The target was small ribosomal subunit protein uS9, from eukaryotes.

Target sequence: MPSKGLLQSVQVFGRKKTATAVAHCKRGNGLIKVNGRPLEMIEPRTLWYKLLEPVLLLGKERFAGIDIRVRVKGGGHVAQTDAIRQSISKALVAYYQKYLCELEQVI

Starting nanobody, numbered sequentially along the chain: EVQLAESGGGLVEPGGSLRLSCAASGRFSDILVAGWGRQAPGKQRELVATIDFDDDTDYVDSVKGRFTISRDNAKNTVYLQMNSLKPEDTAVYYCNAQALISGDREEESWGQGTQVTVSS

Predicted starting complex, target first:
């Protein structure tokens, strides 16, 4: 559980080719949004499971206490998807390293 | 890169209201999160309210329900509406901006501060 009484957030950047994604990660209830829409509503549906990959790799429980909001622009669908995935992964790692100290670099 | 100027502070009686404004100049469109912090005498500066690029807001518990943060992108201005003010809200209030520079490096900017005093 994130601690109360302090505002804890990070902002990170994902990029692939000309696609750029910015993410704001804060204490929350496991919400992930992209361009104002919940992750589950992202079209096309064939890319939806690729966007879930960071959640599956890093563990659903690690996302349960945070909210991540992403804005993506530029590039095509594949490049945007890659940029979004990168921003979600970086946001989780940055948040934990800054506030929770539970993740170590994997080499 | 981002310059912040606060206004709206002053002396107010307990239970009163004030509205703080923060004018941002420079690269306001690069700001991902804006906010307000405060520093009471003898204490460390603390963020009390934030608003992000999706207009999602967050508050510390001590001000939740009493303070409201908002922004007006046309005026490059962030506001803090402070209601039901208490003596413990007395502090210098600072505007805050958080932006990304050079990819994923965070940069934080603070304004010069505006004094808010809650007392008779």
């Amino acid at each position: 559980m994130p601690s109360k009484g302090l505002l804890q957030s990070v902002q990170v950047f994902g990029r692939k080719k000309t696609a750029t994604a910015v993410a704001h990660c804060k204490r929350g209830n496991g919400l992930i949004k992209v361009n104002g829409r919940p992750l589950e509503m992202i079209e096309p549906r064939t890319l939806w499971y690729k966007l879930l990959e960071p959640v599956l790799l890093l563990g659903k429980e690690r996302f349960a206490g945070i909210d991540i909001r992403v804005r993506v622009k530029g590039g095509g669908h594949v490049a945007q998807t890659d940029a979004i995935r990168q921003s979600i992964s970086k946001a989780l790692v940055a948040y934990y390293q800054k506030y929770l100290c539970e993740l170590e670099q994997v080499i | 890169e981002v310059q912040l100027a606060e206004s709206g502070g002053g002396l107010v009686e307990p239970g009163g209201s004030l509205r703080l404004s923060c004018a941002a100049s420079g690269r306001f469109s690069d700001i991902l999160v804006a906010g307000w912090g405060r520093q009471a005498p003898g204490k460390q500066r603390e963020l009390v309210a934030t608003i992000d690029f999706d207009d999602d807001t967050d508050y510390v518990d001590s001000v939740k329900g009493r303070f409201t943060i908002s922004r007006d992108n046309a005026k490059n201005t962030v506001y803090l509406q402070m209601n039901s003010l208490k003596p413990e809200d007395t502090a210098v209030y600072y505007c805050n901006a958080q932006a990304l520079i050079s990819g994923d490096r965070e940069e934080e900017s603070w304004g010069q501060g505006t004094q808010v005093t809650v007392s008779s």

All structures here were computed rather than measured, so read every effect on binding as a prediction.

## Trial 1: position 53

Valine went in place of the binder's Phe53, a CDR2 residue whose ring lay against the target's His24, Arg69, Val70 and Arg71. Predicted affinity fell sharply, and no reliable binding pose emerged. A short, branched side chain probably could not cover the surface that the flat ring had spanned. The starting design remained the current lead.

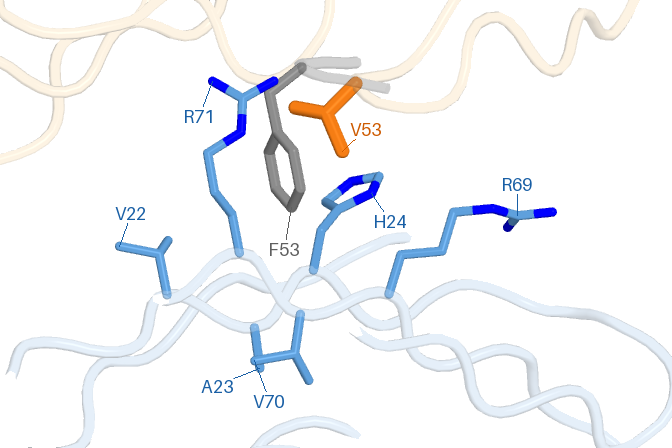
Valine in place of Phe53 near the target's His24, Arg69, Val70 and Arg71, with the old side chain gray, the new one orange and target residues blue. Throughout, dashed lines are the polar contacts of just the one model drawn; the discussion ignores those that don't recur across predictions.

## Trial 2: positions 50 and 54

This trial put tyrosine in place of Thr50 and glutamate in place of Asp54, both in CDR2. Thr50 had rested on the target's Leu7, while Asp54 had lain against Arg69 and formed a salt bridge with Arg71. The modelled interface deteriorated, leaving the pose uncertain, and the pair was dropped. Tyrosine's bulk or glutamate's extra length could have been responsible.

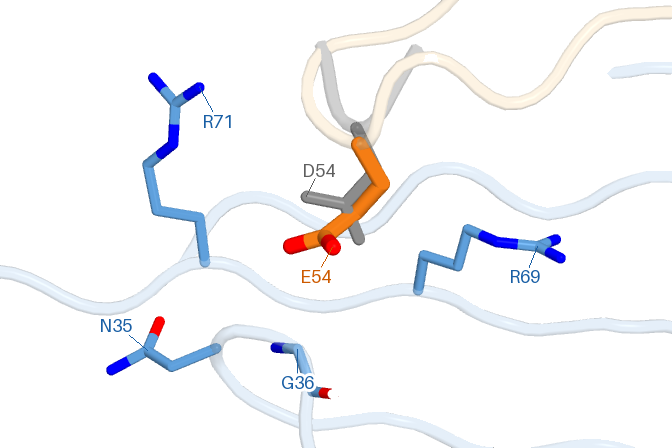
Glutamate in place of Asp54, with the target's Arg69 and Arg71.

## Trial 3: positions 53 and 58

Leucine in place of Phe53 removed the ring beside the target's His24 and arginines. It came with tyrosine in place of Asp58, a CDR2 residue touching the target's Leu7. A steep fall in predicted affinity followed, with no dependable pose. This fitted a need for the ring at 53, although Tyr58 may have contributed.

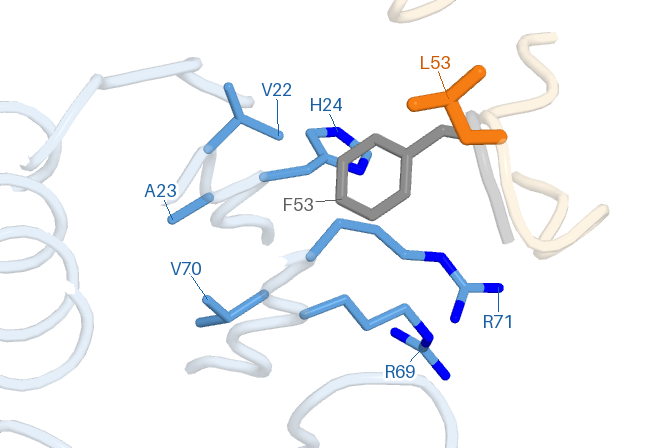
Leucine in place of Phe53, overlaid on the earlier pose with the target's His24, Arg69 and Arg71.

## Trial 4: position 54

Asparagine in place of Asp54 changed the side chain paired with the target's Arg71. The modelled interface deteriorated badly, and the binder could not be placed with confidence. Asparagine is nearly the same shape as aspartate but neutral, so the negative charge was probably what mattered beside these arginines.

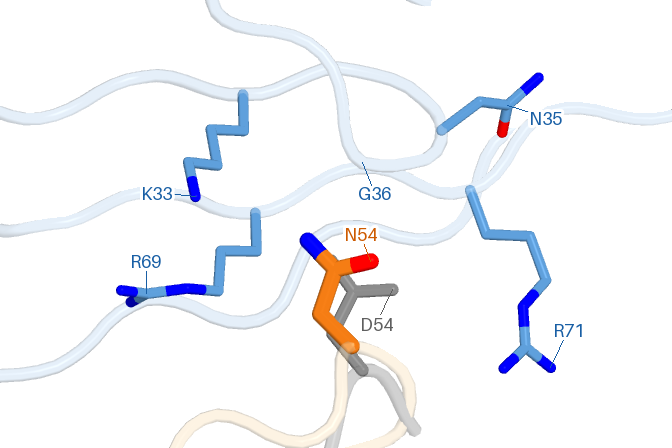
Asparagine in place of Asp54, with the target's Lys33, Arg69 and Arg71.

## Trial 5: positions 32 and 52

Tyrosine went in place of CDR1's Leu32, which had touched the target's Gln11 and Val22. Glycine went in place of CDR2's Asp52, which had leaned on and hydrogen-bonded to the target's His24. Predicted affinity fell, and neither swap was kept.

The binder shifted: Tyr32 retained only Gln11, and Gly52 made no lasting contact. Its Val33 and Gln98 also lost the target's Gln11, and Phe53 lost Val70. Either the larger ring or the missing aspartate might have unsettled the fit.

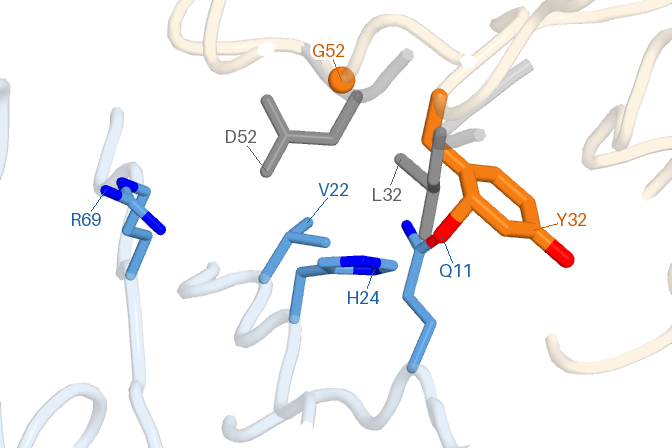
Tyrosine in place of Leu32 and glycine in place of Asp52, with the target's Gln11, Val22, His24 and Arg69.

## Trial 6: position 99

Valine was tried in place of Ala99, a CDR3 residue with no consistent target contact. Predicted affinity rose, and this design became the current lead.

Val99 made no steady contact either. Elsewhere, the binder's Phe53 reached the target's Val22, while Gln98 lost its hydrogen bond to Gln11. Valine may have supported the loop from within, but the contacts did not clearly explain the gain.

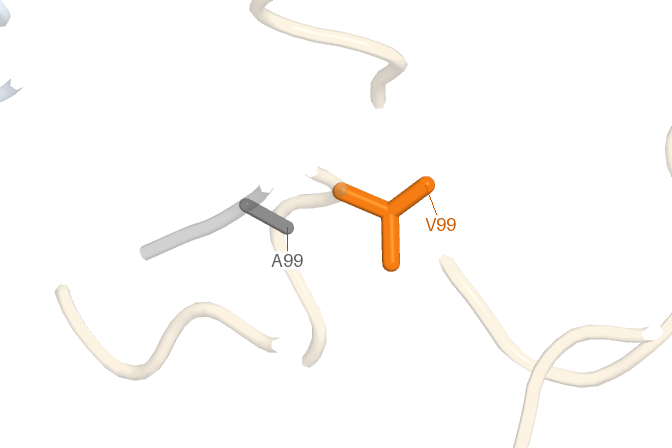
Valine in place of Ala99, with no target residue close enough to draw.

## Trial 7: positions 54 and 58

Tyrosine went in place of both Asp54 and Asp58. In the current lead, Asp54 formed salt bridges with the target's Lys33 and Arg69, and Asp58 touched Leu7. The modelled interface deteriorated severely, with no trustworthy pose. Losing the charge at 54 was a plausible cause, given trial 4, but the swaps could not be separated.

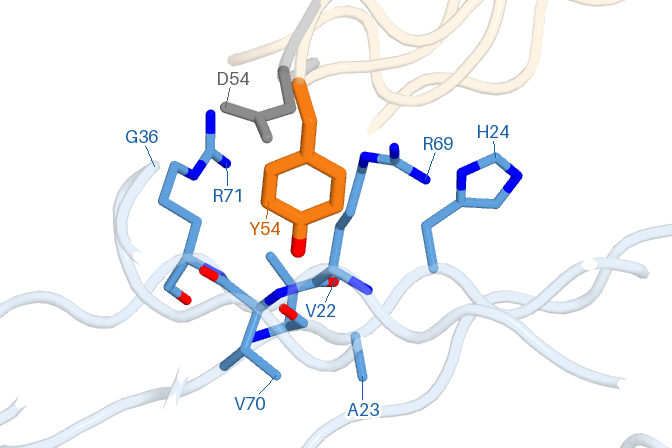
Tyrosine in place of Asp54, overlaid on the earlier pose with the target's Arg69 and Arg71.

## Trial 8: position 53

Tyrosine in place of Phe53 added a hydroxyl to the ring that now met the target's Val22, His24, Arg69, Val70 and Arg71. Predicted affinity dropped steeply, and the pose became unreliable. Being aromatic was not enough. Together with the valine and leucine results, this suggested a snug site that needed a full ring but could not accommodate a polar tip.

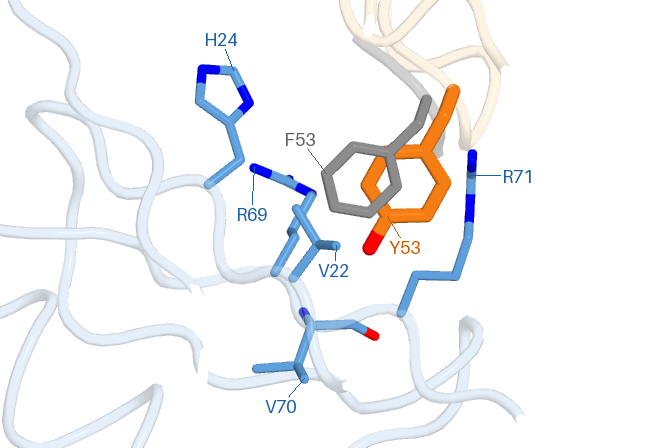
Tyrosine in place of Phe53, with the target's Val22, His24, Arg69, Val70 and Arg71.

## Trial 9: position 57

Isoleucine went in place of Thr57, a CDR2 residue that only grazed the target's Lys26. Predicted affinity held about level, so the current lead stood. Ile57 was just as peripheral, which probably explained the tolerance. The binder's Asp58 gained a salt bridge to Lys26 without evident benefit.

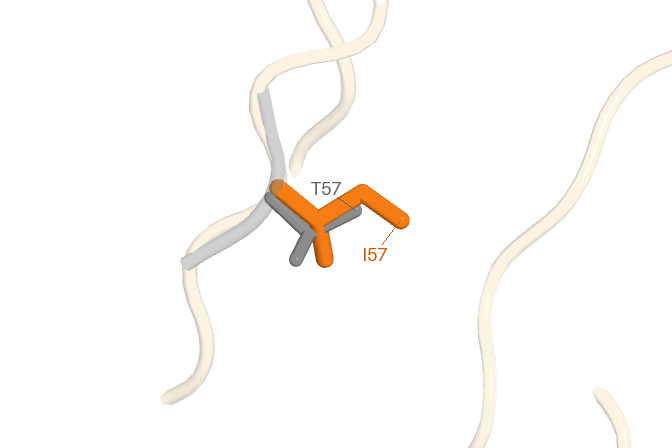
Isoleucine in place of Thr57, with no target residue near enough to show.

## Trial 10: position 56

Proline was put in place of CDR2's Asp56, which had formed salt bridges with the target's Lys26 and Arg69. The modelled interface deteriorated greatly, and no convincing pose remained. Proline both removes the charge and restricts the backbone, and either effect could have disrupted this loop.

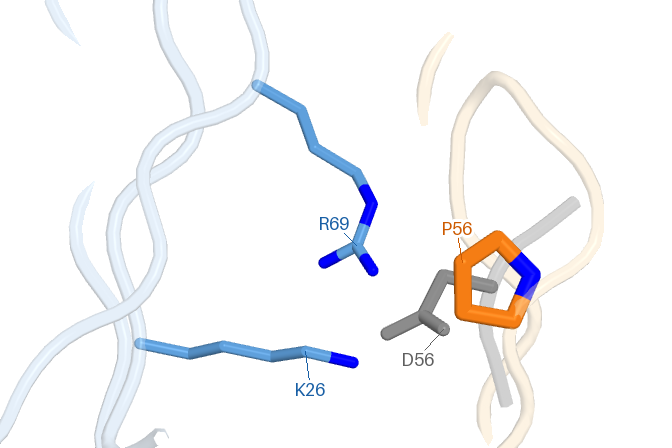
Proline in place of Asp56, with the target's Lys26 and Arg69.

## Trial 11: positions 52 and 53

Serine in place of Asp52, the hydrogen-bond partner of the target's His24, was combined with tyrosine in place of Phe53, the ring spanning His24 and its neighbours. Predicted affinity fell a long way, without a credible pose. Tyr53 alone had done similar damage, so the trial showed little about serine except that it offered no rescue.

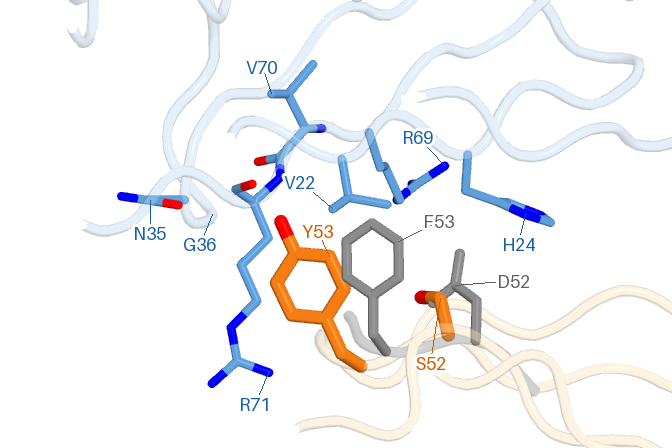
Serine in place of Asp52 and tyrosine in place of Phe53, with the target's His24, Arg69 and Arg71.

## Trial 12: position 106

Glutamine went in place of Glu106, a CDR3 residue that had only brushed the target's Gln11. The modelled interface improved, making this design, with Val99 and Gln106, the current lead.

Gln106 hydrogen-bonded to the backbone of the target's Gln11 and settled against Phe13. An amide can donate a hydrogen bond, which a charged carboxylate cannot, and it is easier to bury beside a nonpolar ring. Both properties probably helped.

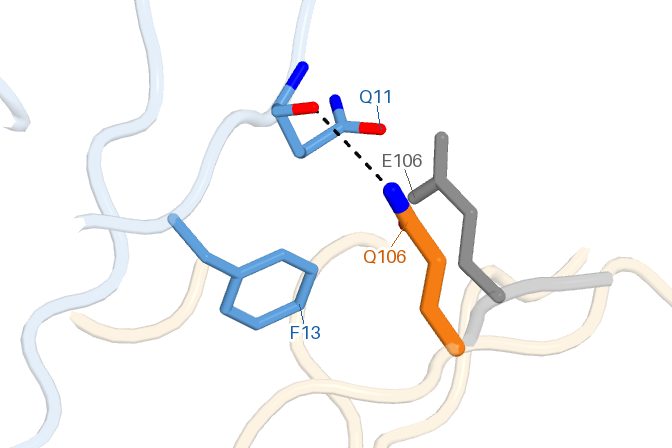
Glutamine in place of Glu106, with the target's Gln11 and Phe13.

## Trial 13: position 32

Isoleucine was tried in place of Leu32, which in the current lead touched the target's Val22. Predicted affinity was essentially unchanged, and the swap was set aside.

Ile32 kept Val22 and added Gln11, which the binder's Gln98 also reached, but Thr57 lost a backbone hydrogen bond to the target's Lys26. These similarly sized hydrophobic residues appeared to serve equally well.

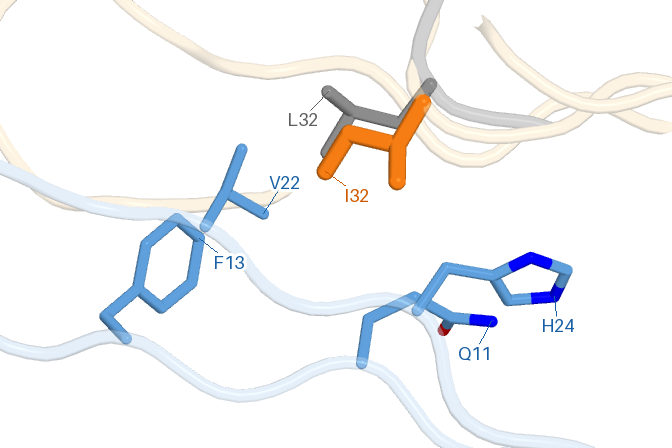
Isoleucine in place of Leu32, with the target's Gln11, Phe13, Val22 and His24.

## Trial 14: position 59

Asparagine went in place of Tyr59, a CDR2 residue in marginal contact with the target's Leu7. The modelled interface stayed much the same, and the current lead was retained. Asn59 also only skimmed Leu7, suggesting that this side chain contributed little.

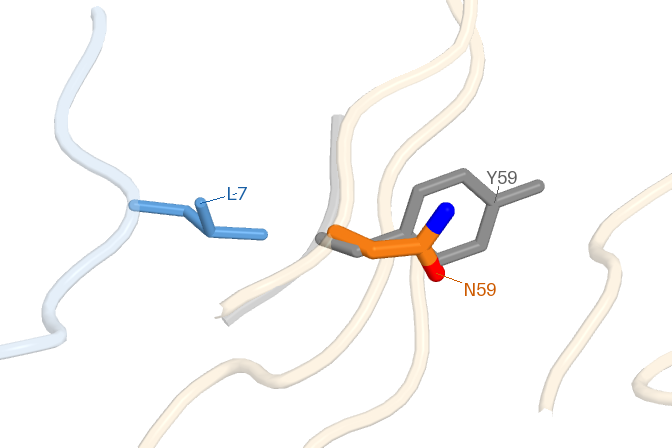
Asparagine in place of Tyr59, with the target's Leu7.

## Trial 15: positions 32 and 58

Isoleucine in place of Leu32, beside the target's Val22, was paired with arginine in place of Asp58, beside its Leu7. Predicted affinity rose, and both swaps entered the current lead.

Arg58 lay along the target's Leu7 and Lys26, hydrogen-bonded to the backbones of Leu6 and Arg27, and formed a salt bridge with Asp67. Ile32 now touched Gln11 and His24. The binder's Asp52 exchanged its His24 hydrogen bond for salt bridges with Lys26 and Arg69, and Gln106 gained packing against Gln11. Val33 lost the target's Gln11, and Phe53 lost Val70.

Because Ile32 alone had made little difference, Arg58 was the likelier source of the gain, perhaps with Ile32's help. Its long reach to new partners apparently outweighed repulsion from the target's nearby Lys26 and Arg69.

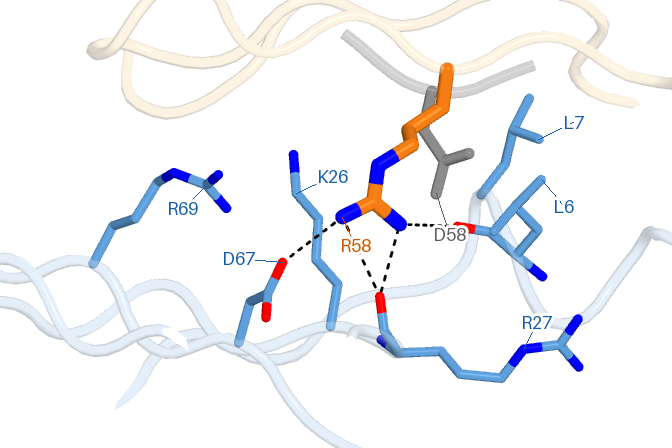
Arginine in place of Asp58, with the target's Leu6, Leu7, Lys26, Arg27, Asp67 and Arg69.

## Trial 16: positions 30 and 56

Tyrosine went in place of CDR1's Asp30, which had formed a salt bridge with the target's Arg71. Glutamine went in place of Asp56, the partner of its Lys26 and Arg69. Predicted affinity fell heavily, no reliable pose was found, and both swaps were discarded. Removing acids from this basic patch was the likely cause, though each swap's share was unknown.

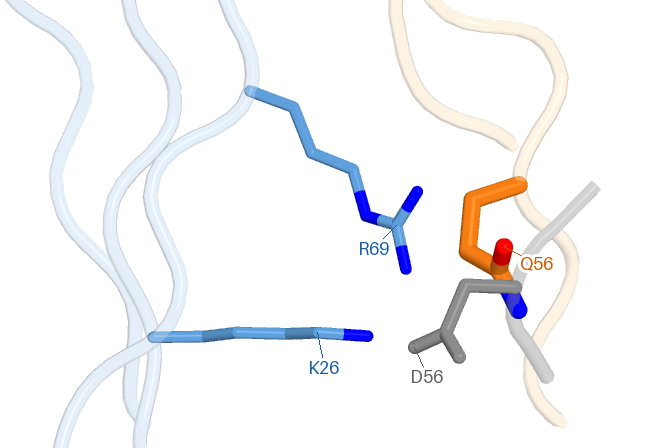
Glutamine in place of Asp56, with the target's Lys26 and Arg69.

## The resulting design

The best design came from trial 15 and carried Ile32, Arg58, Val99 and Gln106. Its predicted affinity had risen far above that of the starting nanobody, and its interface was modelled with confidence.

Final sequence: EVQLAESGGGLVEPGGSLRLSCAASGRFSDIIVAGWGRQAPGKQRELVATIDFDDDTRYVDSVKGRFTISRDNAKNTVYLQMNSLKPEDTAVYYCNAQVLISGDRQEESWGQGTQVTVSS

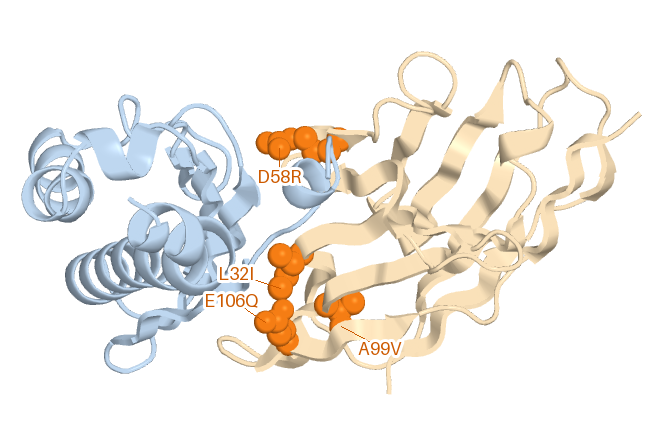
The whole final complex, with the target pale blue, the binder pale orange and the side chains that differ from the start as orange spheres.

## What the predictions favored

The predictions favored an acidic CDR2 around phenylalanine at 53, whose ring lay across the target's His24, Arg69 and Arg71. The binder's Asp52, Asp54 and Asp56, joined by Asp30 from CDR1, met the target's basic Lys26, Arg69 and Arg71. The evidence for needing a negative charge was cleanest at 54.

Around this core, they favored arginine at 58, reaching the target's Asp67 and nearby backbone, and glutamine at 106, beside its Gln11 and Phe13. Leucine or isoleucine suited 32, and valine helped indirectly at 99. The binder's Leu47, Thr50 and Val60 covered the target's Leu7, while Leu100 and Asp104 met Phe13, with Asp104 also pairing with Arg15. Positions 57 and 59 tolerated the swaps tried.

The changes to avoid were replacing Phe53, even with tyrosine, and stripping the acids at 54 or 56. Tyrosine at 30, 32, 50 or 58 appeared only in paired swaps that lowered predicted affinity, so it remained suspect without being individually ruled out.